The target is a tRNA-binding protein from the Terrabacteria group, possibly a single domain of it: MNDIDLRVGVILSAEEFPEARRPAWKLLIHVGPLGTLRSSAQITRYPREELVGRRVVVAVNLGEKQIANFISQCLVLAAVDDEGTPYLLGVDEGAEPGQRVA

The starting binder is an antibody Fv: VH: EVQLVESGGGLVKPGGSLRLSCAASGFNVNDYIMHWVRQTPEKRLEWVATILYKTNQKYFPDSVKGRFTISRDNAKNSLYLQMNSLRAEDTAVYYCARETILTDPQFKLFIDVWGQGTTVTVSS VL: DIVMTQTPLSLSVTPGQPASISCKSSQRVSTSPSRNELNWYLQKPGQSPQLLIYYASNRFSGVPDRFSGSGSGTDFTLKISRVEAEDVGVYYCMQQKSTPMTFGGGTKVEIK

Folding the sequences together gives this model.
Amino acid sequence: MNDIDLRVGVILSAEEFPEARRPAWKLLIHVGPLGTLRSSAQITRYPREELVGRRVVVAVNLGEKQIANFISQCLVLAAVDDEGTPYLLGVDEGAEPGQRVA
Amino acid sequence: EVQLVESGGGLVKPGGSLRLSCAASGFNVNDYIMHWVRQTPEKRLEWVATILYKTNQKYFPDSVKGRFTISRDNAKNSLYLQMNSLRAEDTAVYYCARETILTDPQFKLFIDVWGQGTTVTVSS
Amino acid sequence: DIVMTQTPLSLSVTPGQPASISCKSSQRVSTSPSRNELNWYLQKPGQSPQLLIYYASNRFSGVPDRFSGSGSGTDFTLKISRVEAEDVGVYYCMQQKSTPMTFGGGTKVEIK
Repeated sequence: MNDIDLRVGVILSAEEFPEARRPAWKLLIHVGPLGTLRSSAQITRYPREELVGRRVVVAVNLGEKQIANFISQCLVLAAVDDEGTPYLLGVDEGAEPGQRVA
Repeated sequence: EVQLVESGGGLVKPGGSLRLSCAASGFNVNDYIMHWVRQTPEKRLEWVATILYKTNQKYFPDSVKGRFTISRDNAKNSLYLQMNSLRAEDTAVYYCARETILTDPQFKLFIDVWGQGTTVTVSS
Repeated sequence: DIVMTQTPLSLSVTPGQPASISCKSSQRVSTSPSRNELNWYLQKPGQSPQLLIYYASNRFSGVPDRFSGSGSGTDFTLKISRVEAEDVGVYYCMQQKSTPMTFGGGTKVEIK
């Protein structure tokens, strides 16, 4: 638990990721002082246009992962039900990108 | 033709206020990340404001946070910088700037268009 | 804040000769091993800045191939293989790795 660094991020862009083996979006996420990070997230149940501007919770210290021609730098957190359906964690509008989630 | 044109600069006393405008043509300001960047008399470039598209999330460095705000008017295709509590160190040429995101295969971001600048002088 | 240090502060070059400008950052400006969040801008006399190089080594559209960028991590170089009269101006590096984004102090390039 103490080894995971969770931050507030804002999704700047969500793009198709046809090279992924499972349905996923490519995300560009603004994380305040930590800059912009890329993520591959299996959240295609959310339309891309609904994601842009959304506050999310991201883990930033789990390392990079190359997926096809894309390097993912953070993990977007979701609650997952028994069927594997993801429900994104949100943060109130007062939170700023880069703030630590504790 | 993509173009940015700033206006509203001038001479103002310390403690005063000024509103800068940036008229965009050839693209919609609501579709891009937009910035204000200033150039001091010593020719140093300093970022002063960002506004994200769609969400209107705004960011500022500590040097201007609480004194400056950024906004846009989509109907006029314009970007604004409201500057309050001006100080001598705010003297600069102010540029508005557009940041483009390339999305394929990897995201790349870069400021690709700058306006001509408008001069703000803060002097007693 | 990430401090960007450029050297030299000015450079006087005989036309047709190469020029090299160094930019060093106080912290790494990489988001991945192959992605350096460093851009180069040229401000010609009387003009606003214009983009030359993005992500350390990619030439922006319309930039002549005599301009090249290299480096990684904290150390970056802009090279002009043969300086021409139109290359005169002030060159700035800029990091966009973290907020606030910051610029180098500039390198003035002149023809002698």

All structures and binding outcomes here are computed, and none comes from an experiment. Numbering runs sequentially along each chain, not by an antibody scheme.

The site lies mostly on the target's strands. Heavy-chain CDR-H2 covers target V10, L12, H30 and V52, while CDR-H3 lies across target E15, K26, L28 and F70. The light chain meets target G32, R38 and Q73. Each round edits the parent sequence, meaning the best design so far, and is judged against it.

## Round 1: heavy-chain Y53N

Heavy-chain Y53N comes out far behind in the prediction. The tyrosine, in CDR-H2, hydrogen-bonds to the backbone of target L12 and rests against target V52. Asparagine can still form hydrogen bonds but offers much less nonpolar surface, which may matter in this parent sequence. The variant has no reliable pose with which to check that idea, and the edit is dropped.

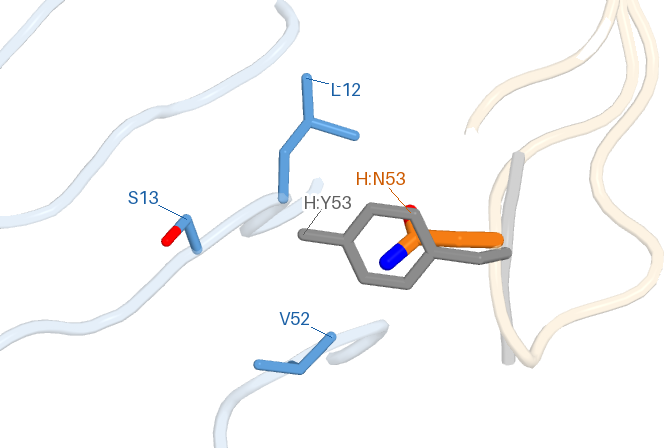
Heavy-chain Y53N is laid onto the parent's pose, with the old side chain gray, the new one orange, and target L12, S13 and V52 blue. Only one of the repeated predictions is pictured each time, with dashes for its possible hydrogen bonds; the discussion ignores those that don't recur across predictions.

## Round 2: heavy-chain F107G

Heavy-chain F107G is predicted to be severely damaging. From CDR-H3, the phenylalanine nestles among target S13, E15, K26, L27, L28, R38 and F70, and its backbone hydrogen-bonds to R38. Note that even charged residues have hydrocarbon stretches against which a ring can lie. The variant cannot be placed with confidence, but glycine, lacking a side chain, presumably leaves this pocket empty. Phenylalanine stays.

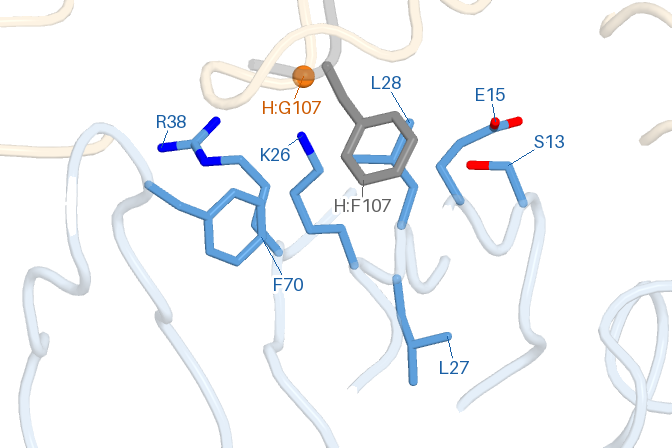
Heavy-chain F107G is shown among target residues including K26, L28, R38 and F70.

## Round 3: heavy-chain L52K

The calculation strongly disfavors heavy-chain L52K. This CDR-H2 leucine sits on target V10 and L12, a small hydrophobic patch. Lysine would bring a charge to side chains that cannot compensate for its loss of water. That is a likely cost, although no dependable pose emerges to show it. The parent sequence is unchanged.

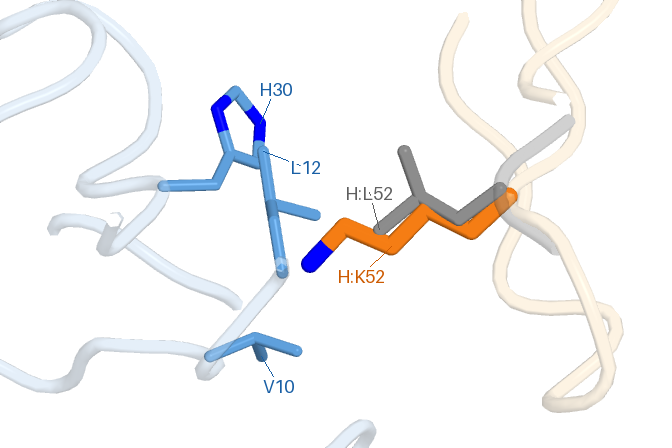
Heavy-chain L52K is overlaid on the parent's pose beside target V10, L12 and H30.

## Round 4: light-chain M101Y

Light-chain M101Y ranks higher than the parent sequence. The methionine, in CDR-L3, has no consistent contact with the target, and the tyrosine only grazes target H30. So slight a contact does not explain the gain, though a rigid ring might help support the neighboring loops. The edit is carried forward.

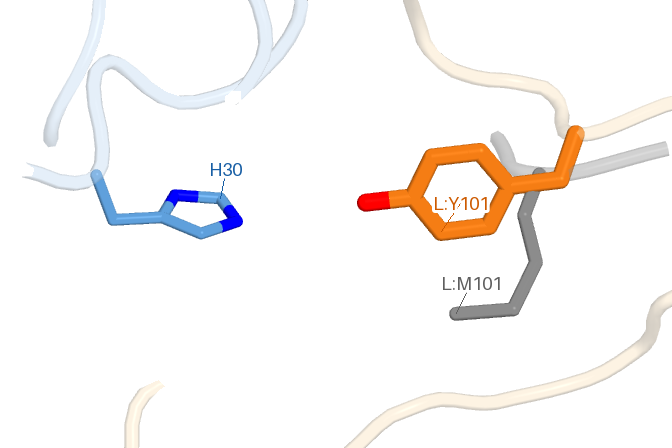
Light-chain M101Y is shown with target H30.

## Round 5: heavy-chain F107Y

Heavy-chain F107Y is predicted to diminish binding sharply. Tyrosine adds only a hydroxyl to the ring that lies against target L27, L28 and F70, yet the variant gives no trustworthy pose. Perhaps the hydroxyl finds neither room nor a hydrogen-bond partner at the ring's tip. An edit that looks conservative need not be so at an enclosed position, and this one is set aside.

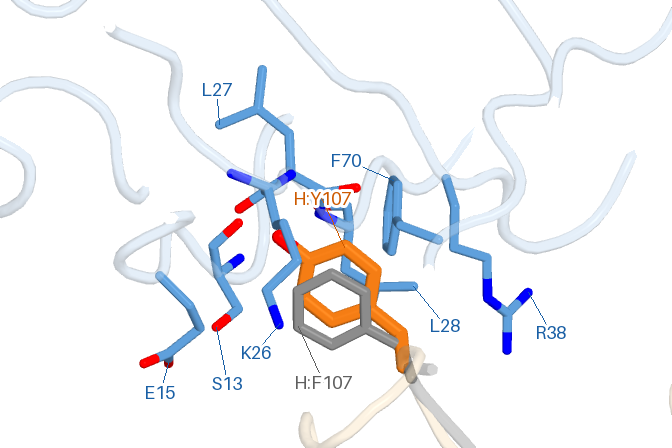
Heavy-chain F107Y is superimposed on the parent's pose near target S13, L27, L28 and F70.

## Round 6: heavy-chain F107I

With heavy-chain F107I, the design ranks far lower. Isoleucine is hydrophobic, but it is smaller than phenylalanine and branches next to the backbone. It may therefore fail to span the pocket from target S13 to F70 as the ring does. Its own contacts are too uncertain to describe, and the parent sequence stands.

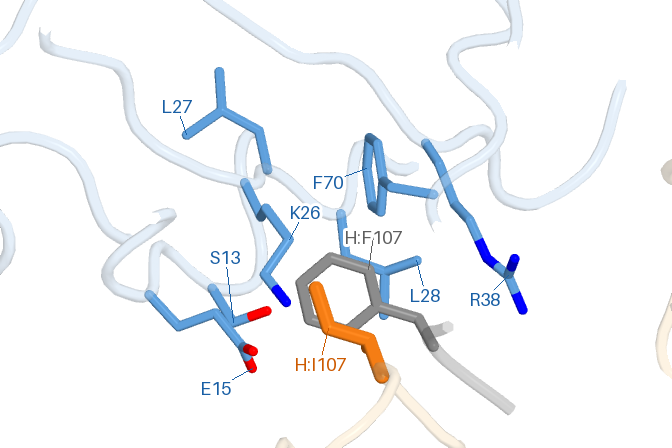
Heavy-chain F107I appears with target S13, K26, L28, F70 and their neighbors.

## Round 7: heavy-chain F107W

Heavy-chain F107W is predicted to be tolerated, ranking about level with the parent sequence. Tryptophan reaches the same target residues as phenylalanine, keeps the backbone hydrogen bond to target R38 and adds a hydrogen bond to target S13. Elsewhere, heavy-chain T103 loses contact with target E15, and light-chain Y55 loses its hydrogen bond to target R38. The larger ring seems to fit, with gains and losses that may cancel. It is not adopted.

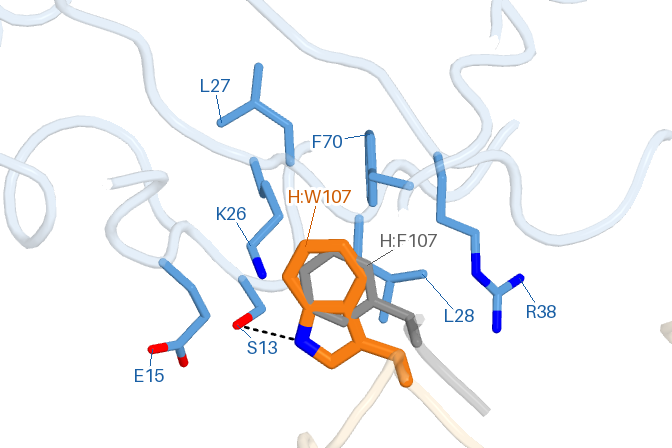
Heavy-chain F107W is drawn with target residues including S13, E15, R38 and F70.

## Round 8: heavy-chain Y59K

Heavy-chain Y59K falls far behind in the prediction. In the parent sequence, this CDR-H2 tyrosine lies against target H30 and G32 and hydrogen-bonds to the histidine. A flexible, charged lysine probably cannot reproduce that pairing of a flat face with a fixed hydroxyl, although the variant's placement is unresolved. Tyrosine is retained.

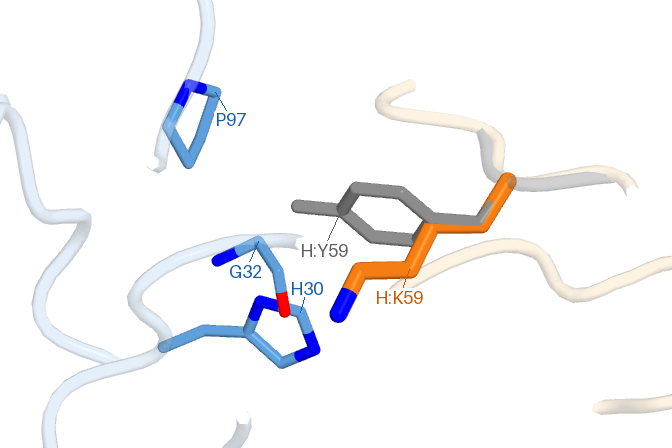
Heavy-chain Y59K is laid onto the parent's pose next to target H30, G32 and P97.

## Round 9: light-chain R35F

Light-chain R35F is predicted to boost binding greatly. The CDR-L1 arginine touches target R38 and Q73 and hydrogen-bonds to Q73, but it also holds its positive charge close to that of R38. Phenylalanine gives up the hydrogen bond, stays against both residues and adds contact with target I71. Relief of repulsion together with new hydrophobic contact is the likely explanation.

CDR-H3 adjusts too. Heavy-chain T103 gains a backbone hydrogen bond to target K26, heavy-chain Q106 trades its hydrogen bond to the target N69 backbone for contact with target R38, and heavy-chain D104 approaches the similarly charged target E19. The variant becomes the parent sequence.

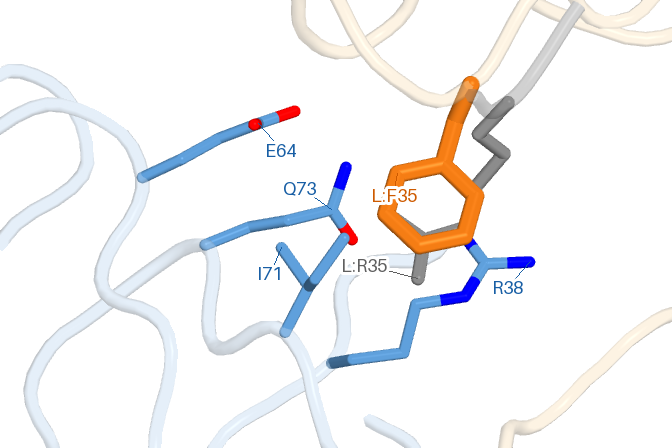
Light-chain R35F is shown beside target R38, E64, I71 and Q73.

## Round 10: heavy-chain Q57I

Heavy-chain Q57I is disfavored by the calculation. The CDR-H2 glutamine rests on target P97, and isoleucine reaches both P97 and V10, an apparently good hydrophobic match. Other contacts appear as well, including heavy-chain Y53 with target V52 and heavy-chain L109 with target T36. However, heavy-chain T103 and P105 lose their backbone hydrogen bonds to target K26. Those losses may outweigh the gains, but the contacts do not settle the matter. The edit is not kept in this round.

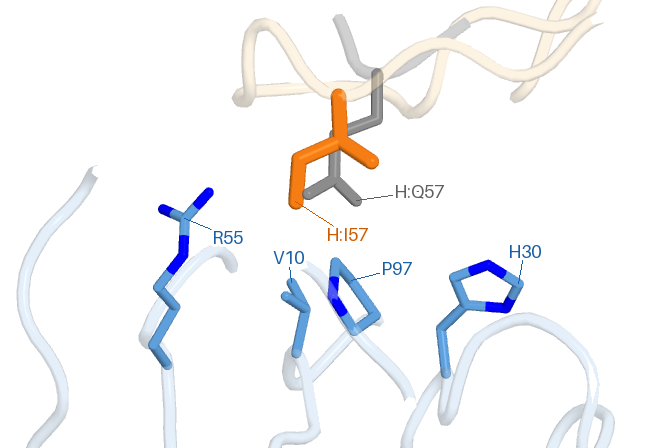
Heavy-chain Q57I appears with target V10, H30, R55 and P97.

## Round 11: heavy-chain Y53N + Q57I + light-chain T99P

Heavy-chain Y53N + heavy-chain Q57I + light-chain T99P comes out ahead in the prediction. The asparagine preserves the hydrogen bond to the target L12 backbone but loses the tyrosine's packing there. Meanwhile, heavy-chain L52 and I101 close in on target L12, possibly compensating. The isoleucine again adds target V10 to its contact with P97. In CDR-L3, the proline brushes target H30 and G32, where threonine has no stable contact in the parent sequence. Against these gains, heavy-chain T103 loses its backbone hydrogen bond to target K26, and heavy-chain D104 its salt bridge to that lysine.

Both heavy-chain edits rank lower when made alone, Y53N on an earlier parent sequence, so their effects appear to depend on context. No variant isolates the proline, and no single edit can take the credit. All three are carried forward.

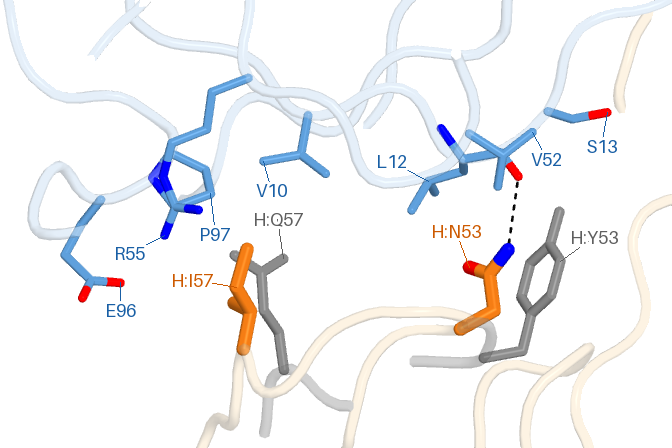
Heavy-chain Y53N + Q57I is shown with target residues including V10, L12, V52 and P97.

## Round 12: heavy-chain T55N

Heavy-chain T55N leaves the ranking essentially unchanged. The CDR-H2 threonine leans on target G53, whereas asparagine hydrogen-bonds to its backbone. Glycine leaves its main chain accessible, and either small polar side chain seems to use it about equally well. The parent sequence keeps threonine.

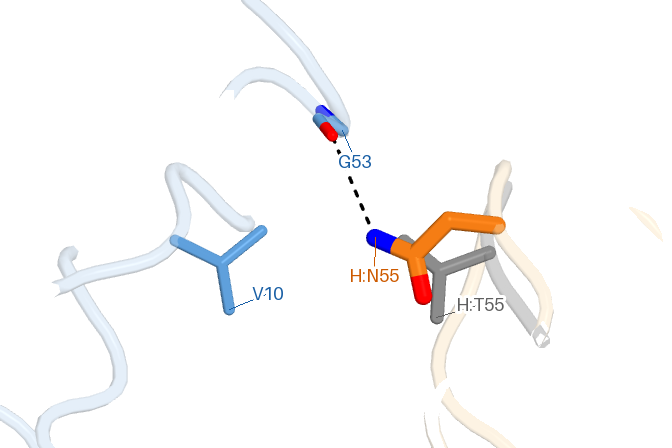
Heavy-chain T55N is drawn near target V10 and G53.

## Round 13: heavy-chain F107I

On the current parent sequence, heavy-chain F107I ranks lower, though by less than in round 6. Isoleucine keeps the backbone hydrogen bond to target R38 and still meets target K26, L27, L28 and F70, but it lacks the ring's packing against S13, E15 and R38. Light-chain E37 gains a salt bridge to target R38, and light-chain Y55 a hydrogen bond to it. These apparently do not make up for a less completely filled pocket, and the edit is dropped.

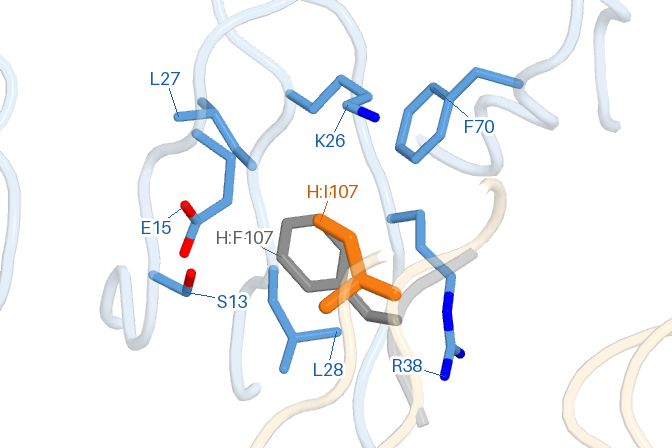
Heavy-chain F107I is shown amid target S13, E15, L28, R38 and nearby residues.

## Round 14: heavy-chain K54T + F107V + light-chain Y55H

Heavy-chain K54T + heavy-chain F107V + light-chain Y55H is predicted to be highly damaging. In CDR-H2, threonine contacts target V52 as lysine does, and in CDR-L2, histidine only skims target R38, like the tyrosine. Valine retains the backbone hydrogen bond to R38, but its side chain reaches only target L28. Heavy-chain I101 also leaves target L12. The underfilled pocket is the most plausible cause, although the three edits are not separated. None is kept.

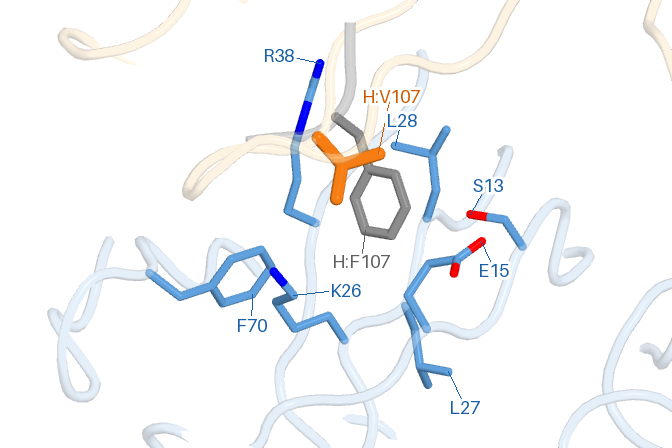
Heavy-chain F107V appears with target residues including K26, L28, R38 and F70.

## Round 15: heavy-chain F107L

Heavy-chain F107L comes out about even in the prediction. Leucine gives up packing against target S13 and R38, but holds on to E15, K26, L27, L28 and F70, along with the backbone hydrogen bond to R38. Nearby, heavy-chain I33 meets target L12, heavy-chain L109 meets target T36, and the heavy-chain P105 backbone hydrogen-bonds to target K26.

Compare round 13. Leucine and isoleucine are the same size, but leucine branches farther from the backbone, which suggests that shape matters more here than aromaticity. With no clear gain, phenylalanine remains.

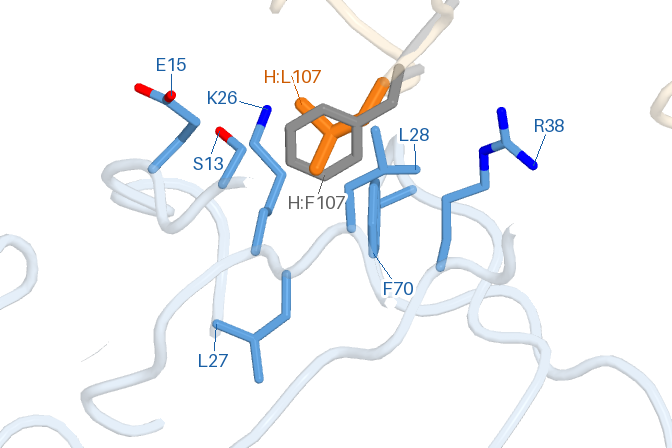
Heavy-chain F107L is drawn among target E15, K26, L27, L28, F70 and their neighbors.

## Round 16: heavy-chain T103A + F107I + L109V

The calculation disfavors heavy-chain T103A + F107I + L109V. Each edit shrinks a CDR-H3 side chain. Alanine still touches target E15 and valine still touches target L28, while isoleucine loses the ring's packing against target S13 and R38. Heavy-chain I101 also withdraws from target L12 and L28, although heavy-chain I33 picks up L12. Since F107I alone ranks lower on this parent sequence, it may account for the result, leaving the other two edits undecided. The parent sequence is unchanged.

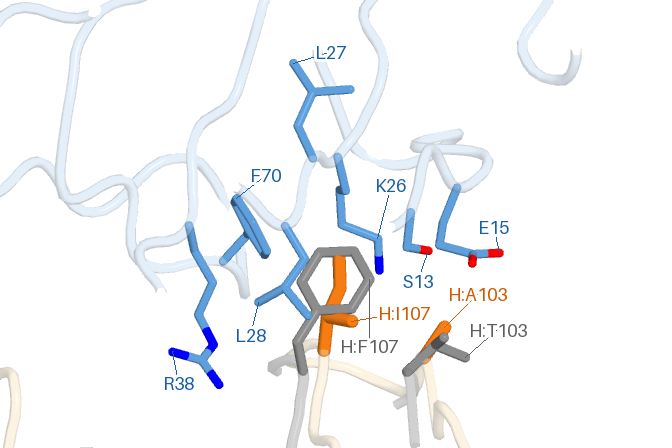
Heavy-chain T103A + F107I is shown with target residues including E15, K26, L28 and F70.

## The resulting design

The best design overall is that of round 11: VH: EVQLVESGGGLVKPGGSLRLSCAASGFNVNDYIMHWVRQTPEKRLEWVATILNKTNIKYFPDSVKGRFTISRDNAKNSLYLQMNSLRAEDTAVYYCARETILTDPQFKLFIDVWGQGTTVTVSS VL: DIVMTQTPLSLSVTPGQPASISCKSSQRVSTSPSFNELNWYLQKPGQSPQLLIYYASNRFSGVPDRFSGSGSGTDFTLKISRVEAEDVGVYYCMQQKSPPYTFGGGTKVEIK

It carries heavy-chain Y53N + Q57I and light-chain R35F + T99P + M101Y. It ranks far higher than the start, and its interface is predicted with confidence.

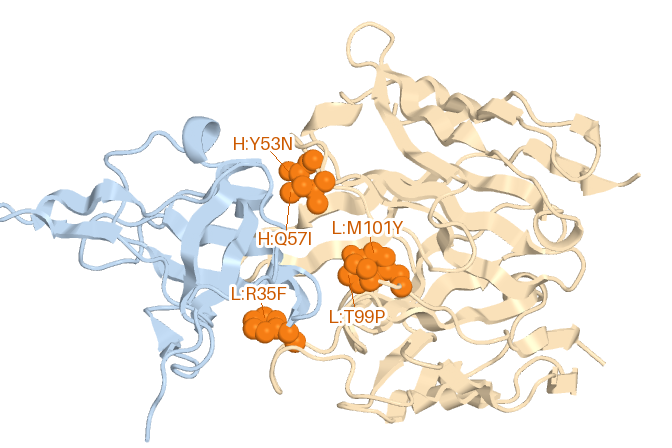
The whole final complex has the target in pale blue and the binder in pale orange, with side chains that differ from the start as orange spheres.

## What the target wants

At heavy-chain 107, the predictions favor a large hydrophobic side chain that fills the pocket around target K26, L27, L28 and F70. Phenylalanine, tryptophan and leucine serve about equally. Glycine, tyrosine and isoleucine are disfavored, as is the combination containing valine.

In CDR-H2, they favor nonpolar heavy-chain L52 against target L12 and aromatic heavy-chain Y59 against target H30, with lysine to be avoided at both. Heavy-chain 55 accepts threonine or asparagine. Heavy-chain N53, bonded to the target L12 backbone, and heavy-chain I57, over target V10 and P97, come out ahead only in the combination with light-chain P99, so the three are best kept as a set.

Light-chain 101 is predicted to prefer tyrosine to methionine, for reasons the contacts leave open. At light-chain 35, the predictions strongly favor an uncharged ring against target R38, I71 and Q73 over a positive charge beside the target's arginine.